The target is cytochrome c oxidase subunit 6B1, a small mammalian subunit of the last enzyme in the mitochondrial respiratory chain. The site lies mainly on an acidic helix and the loop that follows it near the C-terminus.

Target sequence: MAEDMETKLKNYKTAPFDSRFPNQNQTRNCWQNYLDFHRCQKAMTAKGGDISVCEWYQRVYQSLCPTSWVTDWDEQRAEGTFPGKI

The binder was an antibody Fv, with this starting sequence: VH: QVQLQQSGPRLVRPSQTLSLTCAISGDSDSSAVLVNSWIRQSPSRGLEWLGRTFYQDRWINDYAVSVKSRITVNPDTSRNQFTLQLNSVTPEDTALYYCARREVSFFKPSKFYWGQGTLVTVSS VL: QSALTQPASVSGSPGQSITISCTGTSSDVRKMSTVTWYQQHPDKAPKVLLYYANRRASGVSSRFSGSKSGNTASLTISGLQAEDQADYHCSSLLPNYEWVFGGGTKLTVL

This is the structural model for those sequences.
Amino acid sequence: MAEDMETKLKNYKTAPFDSRFPNQNQTRNCWQNYLDFHRCQKAMTAKGGDISVCEWYQRVYQSLCPTSWVTDWDEQRAEGTFPGKI
Amino acid sequence: QVQLQQSGPRLVRPSQTLSLTCAISGDSDSSAVLVNSWIRQSPSRGLEWLGRTFYQDRWINDYAVSVKSRITVNPDTSRNQFTLQLNSVTPEDTALYYCARREVSFFKPSKFYWGQGTLVTVSS
Amino acid sequence: QSALTQPASVSGSPGQSITISCTGTSSDVRKMSTVTWYQQHPDKAPKVLLYYANRRASGVSSRFSGSKSGNTASLTISGLQAEDQADYHCSSLLPNYEWVFGGGTKLTVL
């Protein structure tokens, strides 16, 4: 039926794997840091904590992720259809 | 390849329940969130979004405020379809009804599919 | 009264560019980042052209482009063709997850 993000990533394959280009590891790092940033912000906001501790996740995903993925994910979160669990 | 085929009555009497079915054929992207929606269109009100249903850890439903007390959208994954039920209809519910599916993907643009439309008249 | 305002009609000649606007009429309409644009020919279902204001749907010509500024989103059609004669709609998301549509714009190709 519907799958969680990690299952979707394991099953999401658009091209044959090429070991000279570790794109699958960078893709996994990209979305994991995107998730961790938003999970961290939610948790810190809920308890009145310092949200600046979440900044490292943001810097990482902004460096690793294609801009088009991030902008789409931001809109999906706004629409309530983002596939990742936060 | 994905196609949406609508079925249901074209005439419904006031106070009855309007029921429509949207059957989906073809291969959906198994990694996408599948958002199923109903939209209607009339000369007096134009296009109106009625509601949506999709699965994320549980079935989620969102409905337009104007119909929230009367509407249910039900998925039927075993038959690859979803339904609209609109209770206690009046002539103001006369419209052309569309079902639609959006595939929301992590790494690809969304895909959009529409049914052919069903004109429903609510009249004695 | 619709939460989104569109001009009732717009016209242009083949080869020209035209722009159709979609303006939020209340503070409840977000910053137009969720605007979706639709093309609808007579007796046909709407077809999504753009979503998220400027993202083209699959198979949509690059002649269709979108932008936003403040509470206004715009659809631009370049290199206007006879087949572009249709109704054009916009939709946007309200904070309560309700989608609303504009009143529609009839495009006439002269």

None of these binders was made or assayed, so every structure and binding effect described here is a prediction. Residues are numbered sequentially along each chain, rather than by an antibody convention.

At the start, heavy-chain Phe106 and Phe107, in CDR-H3, lay against target Trp73 and its neighbours, while CDR-H2 followed the target's loop. Heavy-chain Arg102 formed a salt bridge with target Glu79, and light-chain Arg55 formed another with target Asp72. Each trial was built on and compared with the best design so far, called the baseline.

Trial 1 put glycine in place of heavy-chain Lys108 and lysine in place of light-chain Tyr97, and predicted binding was essentially unchanged. Position 108 only grazed the target with either residue. Lys97 traded the tyrosine's packing on target Glu79 for a hydrogen bond to the Ala78 backbone, perhaps an even exchange. Neither swap was kept.

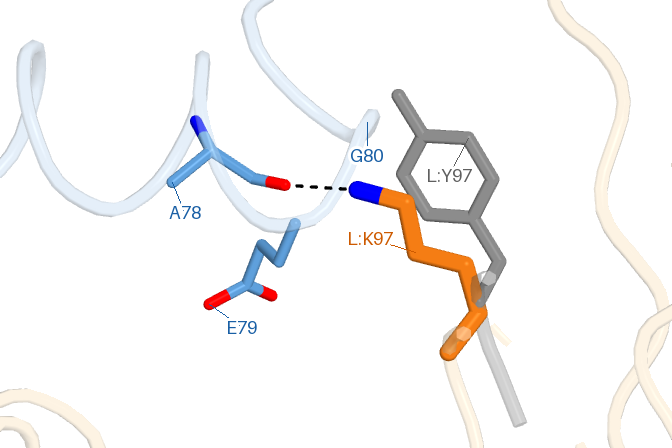
Lysine (orange) in place of light-chain Tyr97 (gray), beside target Ala78, Glu79 and Gly80 (blue). Here and below, any dashes link polar atoms that lie close in one sampled model; the text goes by what most predictions agree on, which may be fewer bonds.

In trial 2, histidine in place of light-chain Ser33 and tryptophan in place of light-chain Tyr97 left predicted affinity about level. The tryptophan spread across target Ala78, Glu79 and Gly80, while the histidine rested on Ala78 and gave up the serine's hydrogen bond to Glu75. Broader packing brought no net benefit, and the baseline stood.

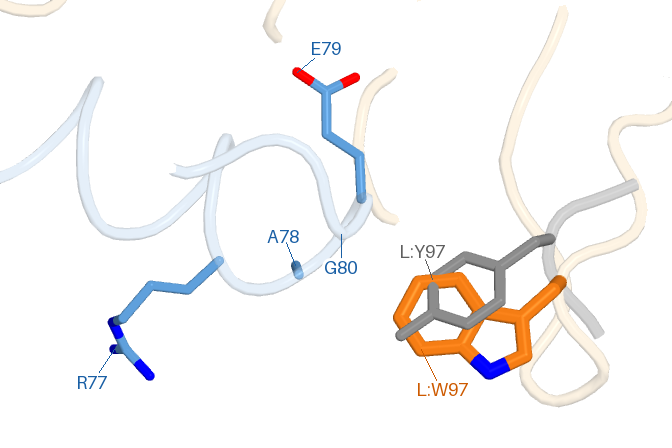
Tryptophan in place of light-chain Tyr97, with target Arg77 through Gly80.

Trial 3 put proline in place of heavy-chain Phe106, and predicted affinity rose. The phenylalanine had touched target Met5, Lys8, Trp73 and Pro83. Proline sat against Trp31 and Pro83 and preserved the backbone hydrogen bond to Trp73. Its heavy-chain neighbours adjusted too: Val104 reached target Pro83, and Phe107 left Tyr12 and met Trp31. A compact residue may have let the loop settle better onto this hydrophobic patch. The swap was carried forward.

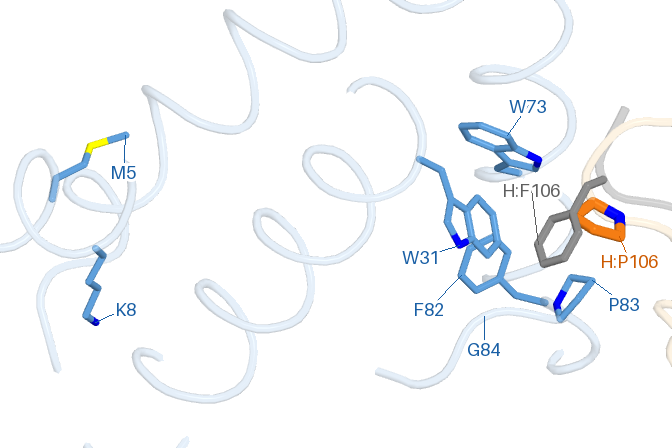
Proline in place of heavy-chain Phe106, among target residues including Trp31, Trp73 and Pro83.

With phenylalanine in place of light-chain Leu93 in trial 4, computed binding hardly moved. Either side chain lay against target Glu79, but with the larger ring present, light-chain Tyr52 and Tyr97 lost their contacts with that glutamate. Those contacts were apparently dispensable here. Leucine stayed.

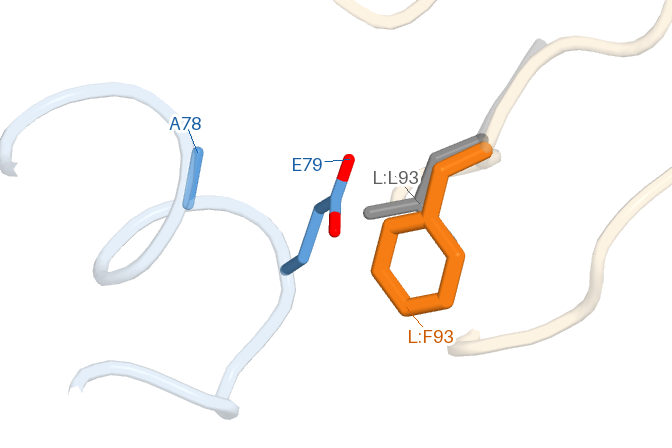
Phenylalanine in place of light-chain Leu93, near target Ala78 and Glu79.

Trial 5 put tyrosine in place of light-chain Arg55, and predicted affinity fell sharply. Besides its salt bridge to target Asp72, the arginine had touched Ser68 and hydrogen-bonded to Thr71. Tyrosine reached only Asp72, through packing and a hydrogen bond, and light-chain Tyr52 also lost some of its hold on the helix. This lone swap, which was discarded, suggests that a neutral donor is a poor substitute for a long, positive side chain on this acidic surface.

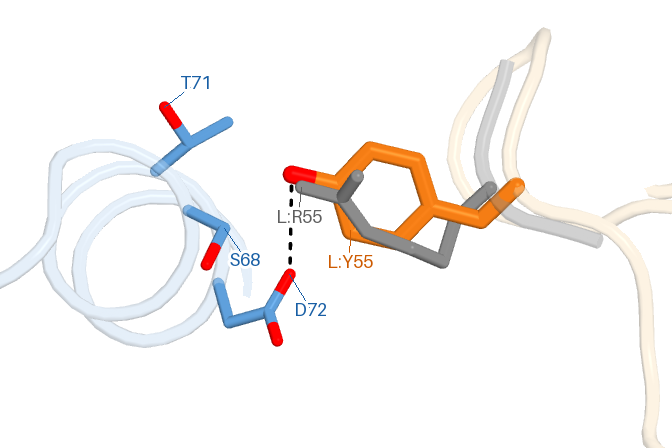
Tyrosine in place of light-chain Arg55, with target Ser68, Thr71 and Asp72.

Trial 6 combined glycine in place of heavy-chain Arg102 with serine in place of light-chain Arg55. Computed binding went down steeply. The variant could not be placed reliably on the target, so its contacts are unknown. Removing the salt-bridge partners of both target Glu79 and Asp72 is a plausible cause, though the share due to Arg102 cannot be separated. Both arginines were retained.

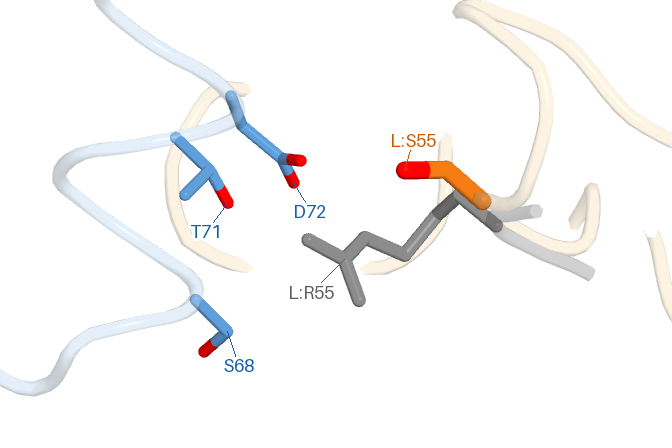
Serine in place of light-chain Arg55, laid onto the earlier design's pose beside target Ser68, Thr71 and Asp72.

Asparagine in place of light-chain Ser33, in trial 7, left predicted binding about the same. The amide maintained the hydrogen bond to target Glu75 and added some packing against it. Either small polar residue seemed adequate, and the baseline kept serine.

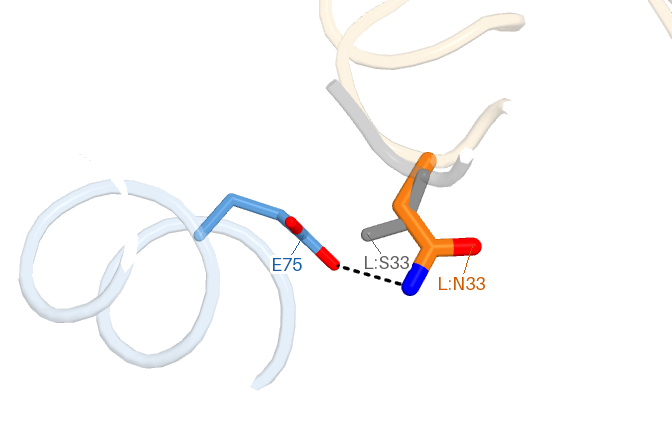
Asparagine in place of light-chain Ser33, next to target Glu75.

In trial 8, with leucine in place of heavy-chain Phe107 and tryptophan in place of light-chain Arg55, predicted binding was greatly reduced. No dependable pose emerged. Phe107 had nestled among target Thr27, Trp31, Trp69 and Trp73, where leucine would offer less flat surface. However, losing the arginine could explain the result by itself. Both swaps were dropped.

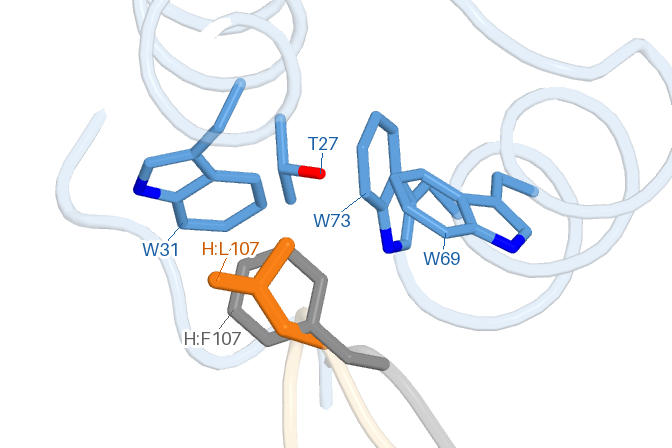
Leucine in place of heavy-chain Phe107, with target Thr27, Trp31, Trp69 and Trp73.

Trial 9 put phenylalanine back in place of heavy-chain Pro106, along with asparagine in place of light-chain Arg55. Predicted affinity fell a long way. The phenylalanine packed widely, on target Trp31, Leu35, Trp73 and Phe82 through Gly84, while the asparagine managed only a hydrogen bond to Asp72. Given trials 3 and 5, both swaps may have cost something despite all that packing. The baseline held.

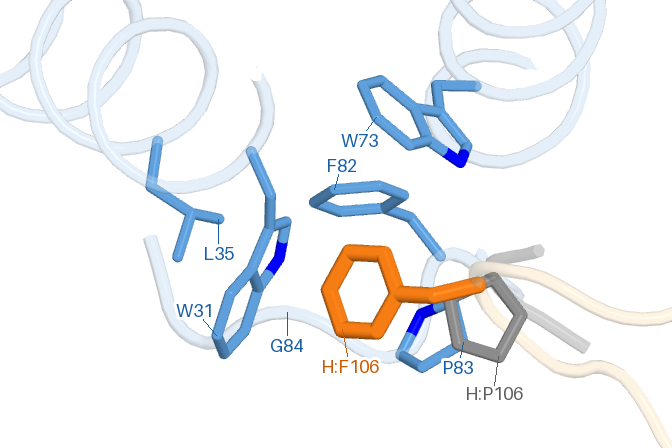
Phenylalanine in place of heavy-chain Pro106, with target Trp31, Leu35, Trp73 and Phe82 through Gly84.

Trial 10 paired lysine in place of heavy-chain Val104 with histidine in place of light-chain Tyr52, and computed binding went far down. The complex was too uncertain to interpret. Valine had fitted against target Gln76, Thr81 and Pro83, where a long, charged chain may be hard to accommodate. Tyrosine had run along the target helix from Asp72 to Glu79, hydrogen-bonding to the latter. Either swap could be responsible, and neither was kept.

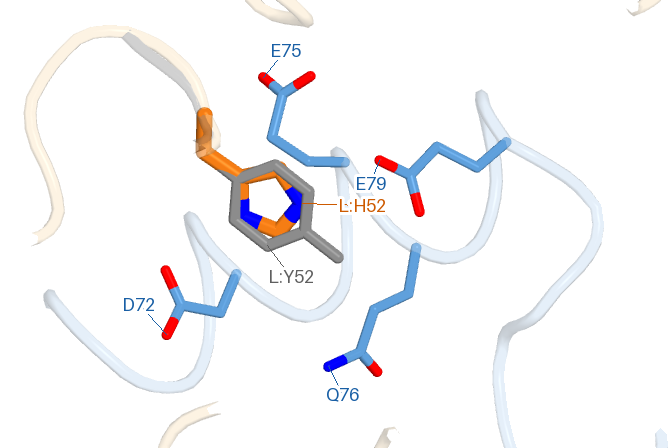
Histidine in place of light-chain Tyr52, laid onto the earlier design's pose by target Asp72, Glu75, Gln76 and Glu79.

In trial 11, arginine in place of light-chain Ser33 and asparagine in place of light-chain Tyr52 made little difference to predicted affinity. Arg33 lost the hydrogen bond to target Glu75 and merely brushed Ala78, while Asn52 touched only Glu75. That glutamate, however, gained a salt bridge with heavy-chain Arg102 and packing from light-chain Thr34, which may have compensated. The tyrosine was thus replaceable in this setting, though the baseline did not change.

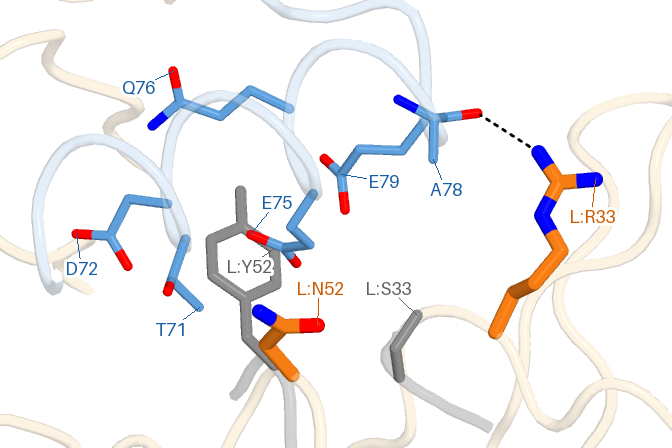
Asparagine in place of light-chain Tyr52 and arginine in place of light-chain Ser33, near target Asp72, Glu75, Ala78 and Glu79.

Trial 12 put lysine in place of light-chain Tyr52 and phenylalanine in place of light-chain Leu93. Predicted binding was severely reduced, and no trustworthy pose was found. Since the phenylalanine alone had been neutral, suspicion falls on the lysine or on the combination. Nearby acidic target residues evidently did not guarantee that a positive charge would fit. The pair was set aside.

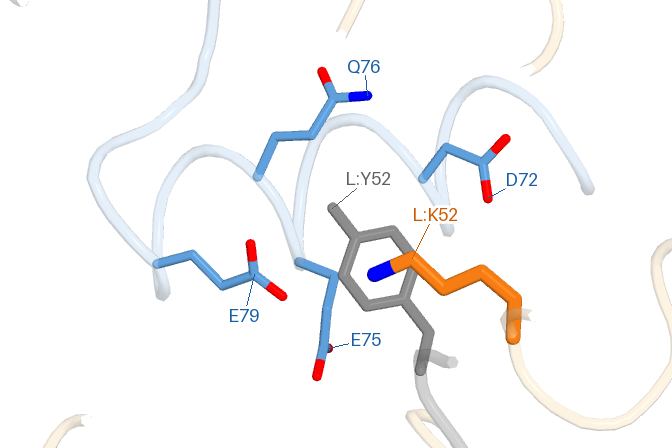
Lysine in place of light-chain Tyr52, with target Asp72, Glu75, Gln76 and Glu79.

With histidine in place of heavy-chain Arg52 and threonine in place of heavy-chain Phe54, trial 13 left computed binding roughly steady. The arginine's hydrogen bond to the target Glu79 backbone disappeared, and threonine only skimmed Gly80 where the ring had covered Gly80 and Thr81. New contacts, from heavy-chain Val33 to target Thr81 and heavy-chain Gln56 to the Gly84 backbone, may have offset the losses. Neither swap was adopted.

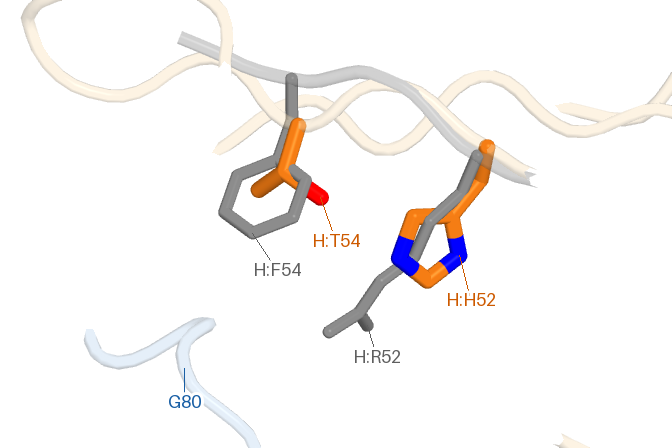
Threonine in place of heavy-chain Phe54 and histidine in place of heavy-chain Arg52 near target Gly80, with the old binder laid onto the new pose.

Trial 14 put lysine in place of heavy-chain Gln56 and alanine in place of light-chain Thr34, and predicted binding was improved. Glutamine had hydrogen-bonded to the target Phe82 backbone. Lysine bonded to the backbones of both Phe82 and Gly84 and lay along Phe82 and Pro83. Its amino group suits exposed carbonyls, and its hydrocarbon stem suits nonpolar rings. Ala34 made a backbone hydrogen bond to target Glu75, which threonine had scarcely reached, while light-chain Ser33 lost its own. The contacts hint at the lysine, but the swaps were not tried separately. Both joined the baseline.

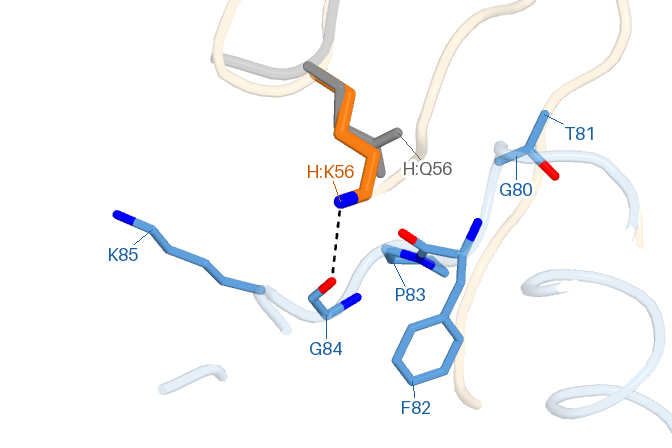
Lysine in place of heavy-chain Gln56 beside target Gly80 through Lys85, with the old binder laid onto the new pose.

In trial 15, alanine in place of heavy-chain Pro106 and serine in place of light-chain Leu93 sent computed binding up. Alanine retained proline's contacts with target Trp31, Trp73 and Pro83, whereas serine gave up leucine's contact with Glu79. Heavy-chain Val33 reached target Thr81, and the hydrogen bond to Glu75 passed from light-chain Ala34 back to Ser33. These small shifts do not clearly explain the gain or assign it to either swap. Both were carried forward.

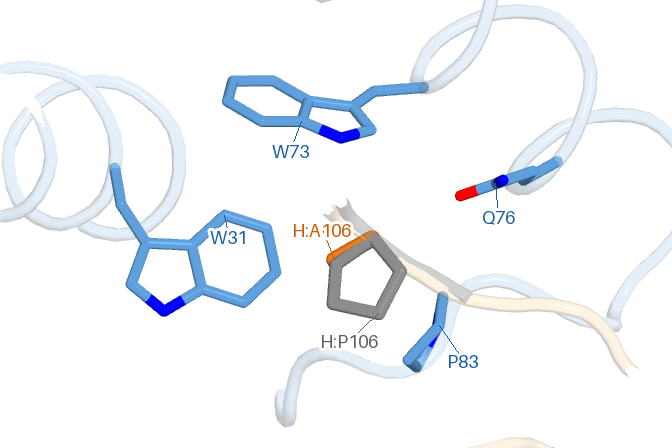
Alanine in place of heavy-chain Pro106, with target Trp31, Trp73, Gln76 and Pro83.

Trial 16 combined asparagine in place of heavy-chain Val33 with threonine in place of heavy-chain Phe54, and predicted affinity fell. Asparagine kept valine's contact with target Pro83 and added hydrogen bonds to the Thr81 and Phe82 backbones, but threonine again made only glancing contact with Gly80. In the heavy chain, Lys56 lost its bond to target Gly84, and Val104 and Ala106 came off Pro83. The new bonds probably did not repay these losses, and the baseline stood.

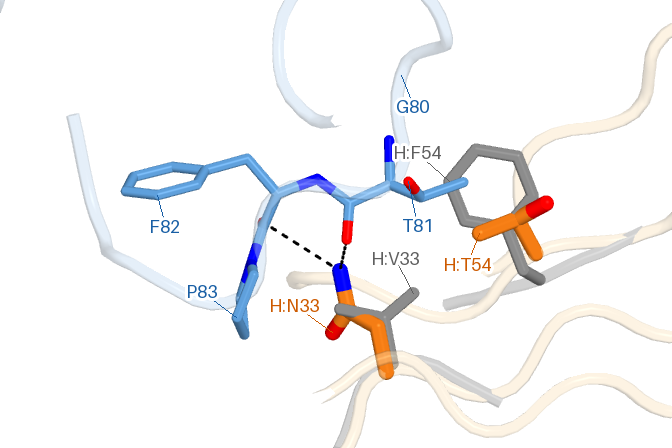
Asparagine in place of heavy-chain Val33 and threonine in place of heavy-chain Phe54 near target Gly80 through Pro83, with the old binder laid onto the new pose.

Trial 17 put glutamate in place of heavy-chain Arg52 and tyrosine in place of heavy-chain Lys56. Computed binding went down heavily, and the modelled pose was unreliable. Both original residues had hydrogen-bonded to the target backbone. Glutamate may have been repelled by target Glu79, and tyrosine may not have matched lysine's reach to Phe82 and Gly84. Both swaps were rejected.

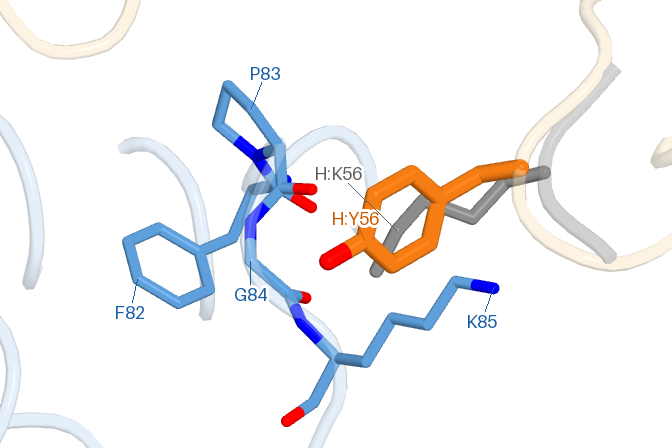
Tyrosine in place of heavy-chain Lys56, laid onto the earlier design's pose beside target Phe82 through Lys85.

The best design was the one from trial 15, whose predicted binding was far better than that of the start, with a confidently modelled interface. It carried lysine in place of heavy-chain Gln56, alanine in place of heavy-chain Phe106, alanine in place of light-chain Thr34 and serine in place of light-chain Leu93.

Its sequence: VH: QVQLQQSGPRLVRPSQTLSLTCAISGDSDSSAVLVNSWIRQSPSRGLEWLGRTFYKDRWINDYAVSVKSRITVNPDTSRNQFTLQLNSVTPEDTALYYCARREVSAFKPSKFYWGQGTLVTVSS VL: QSALTQPASVSGSPGQSITISCTGTSSDVRKMSAVTWYQQHPDKAPKVLLYYANRRASGVSSRFSGSKSGNTASLTISGLQAEDQADYHCSSSLPNYEWVFGGGTKLTVL

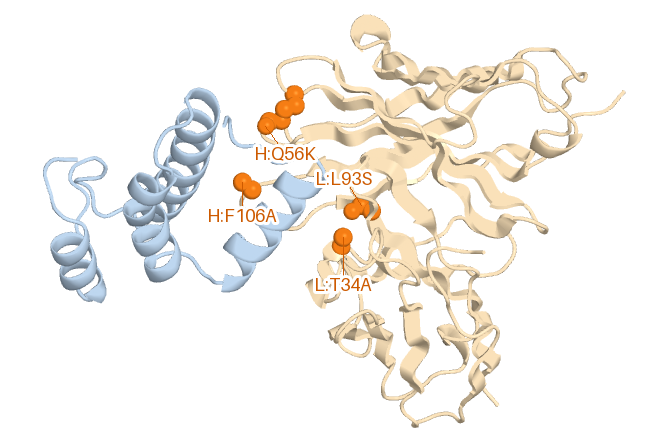
The whole final complex, with the target pale blue, the binder pale orange and side chains that differ from the start as orange spheres.

The predictions favor a binder that meets the acidic helix with well-placed arginines. The clearest case is light-chain Arg55 against target Asp72, while support for heavy-chain Arg102 against Glu79 is less direct. At the target's tryptophan patch, they favor a compact alanine or proline at heavy-chain position 106, flanked in the best design by hydrophobic Val104 and aromatic Phe107. Along the target's loop, the favored arrangement has lysine at heavy-chain position 56 bonding to the backbone, with nonpolar packing from heavy-chain Val33 and Phe54, although this evidence comes from paired swaps.

Light-chain positions 33, 93 and 97 accepted varied side chains, but extra bulk there brought no predicted gain. Light-chain position 52 is safest as tyrosine, with asparagine tolerated in one pairing. The predictions argue most strongly against replacing light-chain Arg55. They also disfavor phenylalanine at heavy-chain position 106 and, more tentatively, lysine at heavy-chain 104 or light-chain 52 and an acidic residue at heavy-chain 52.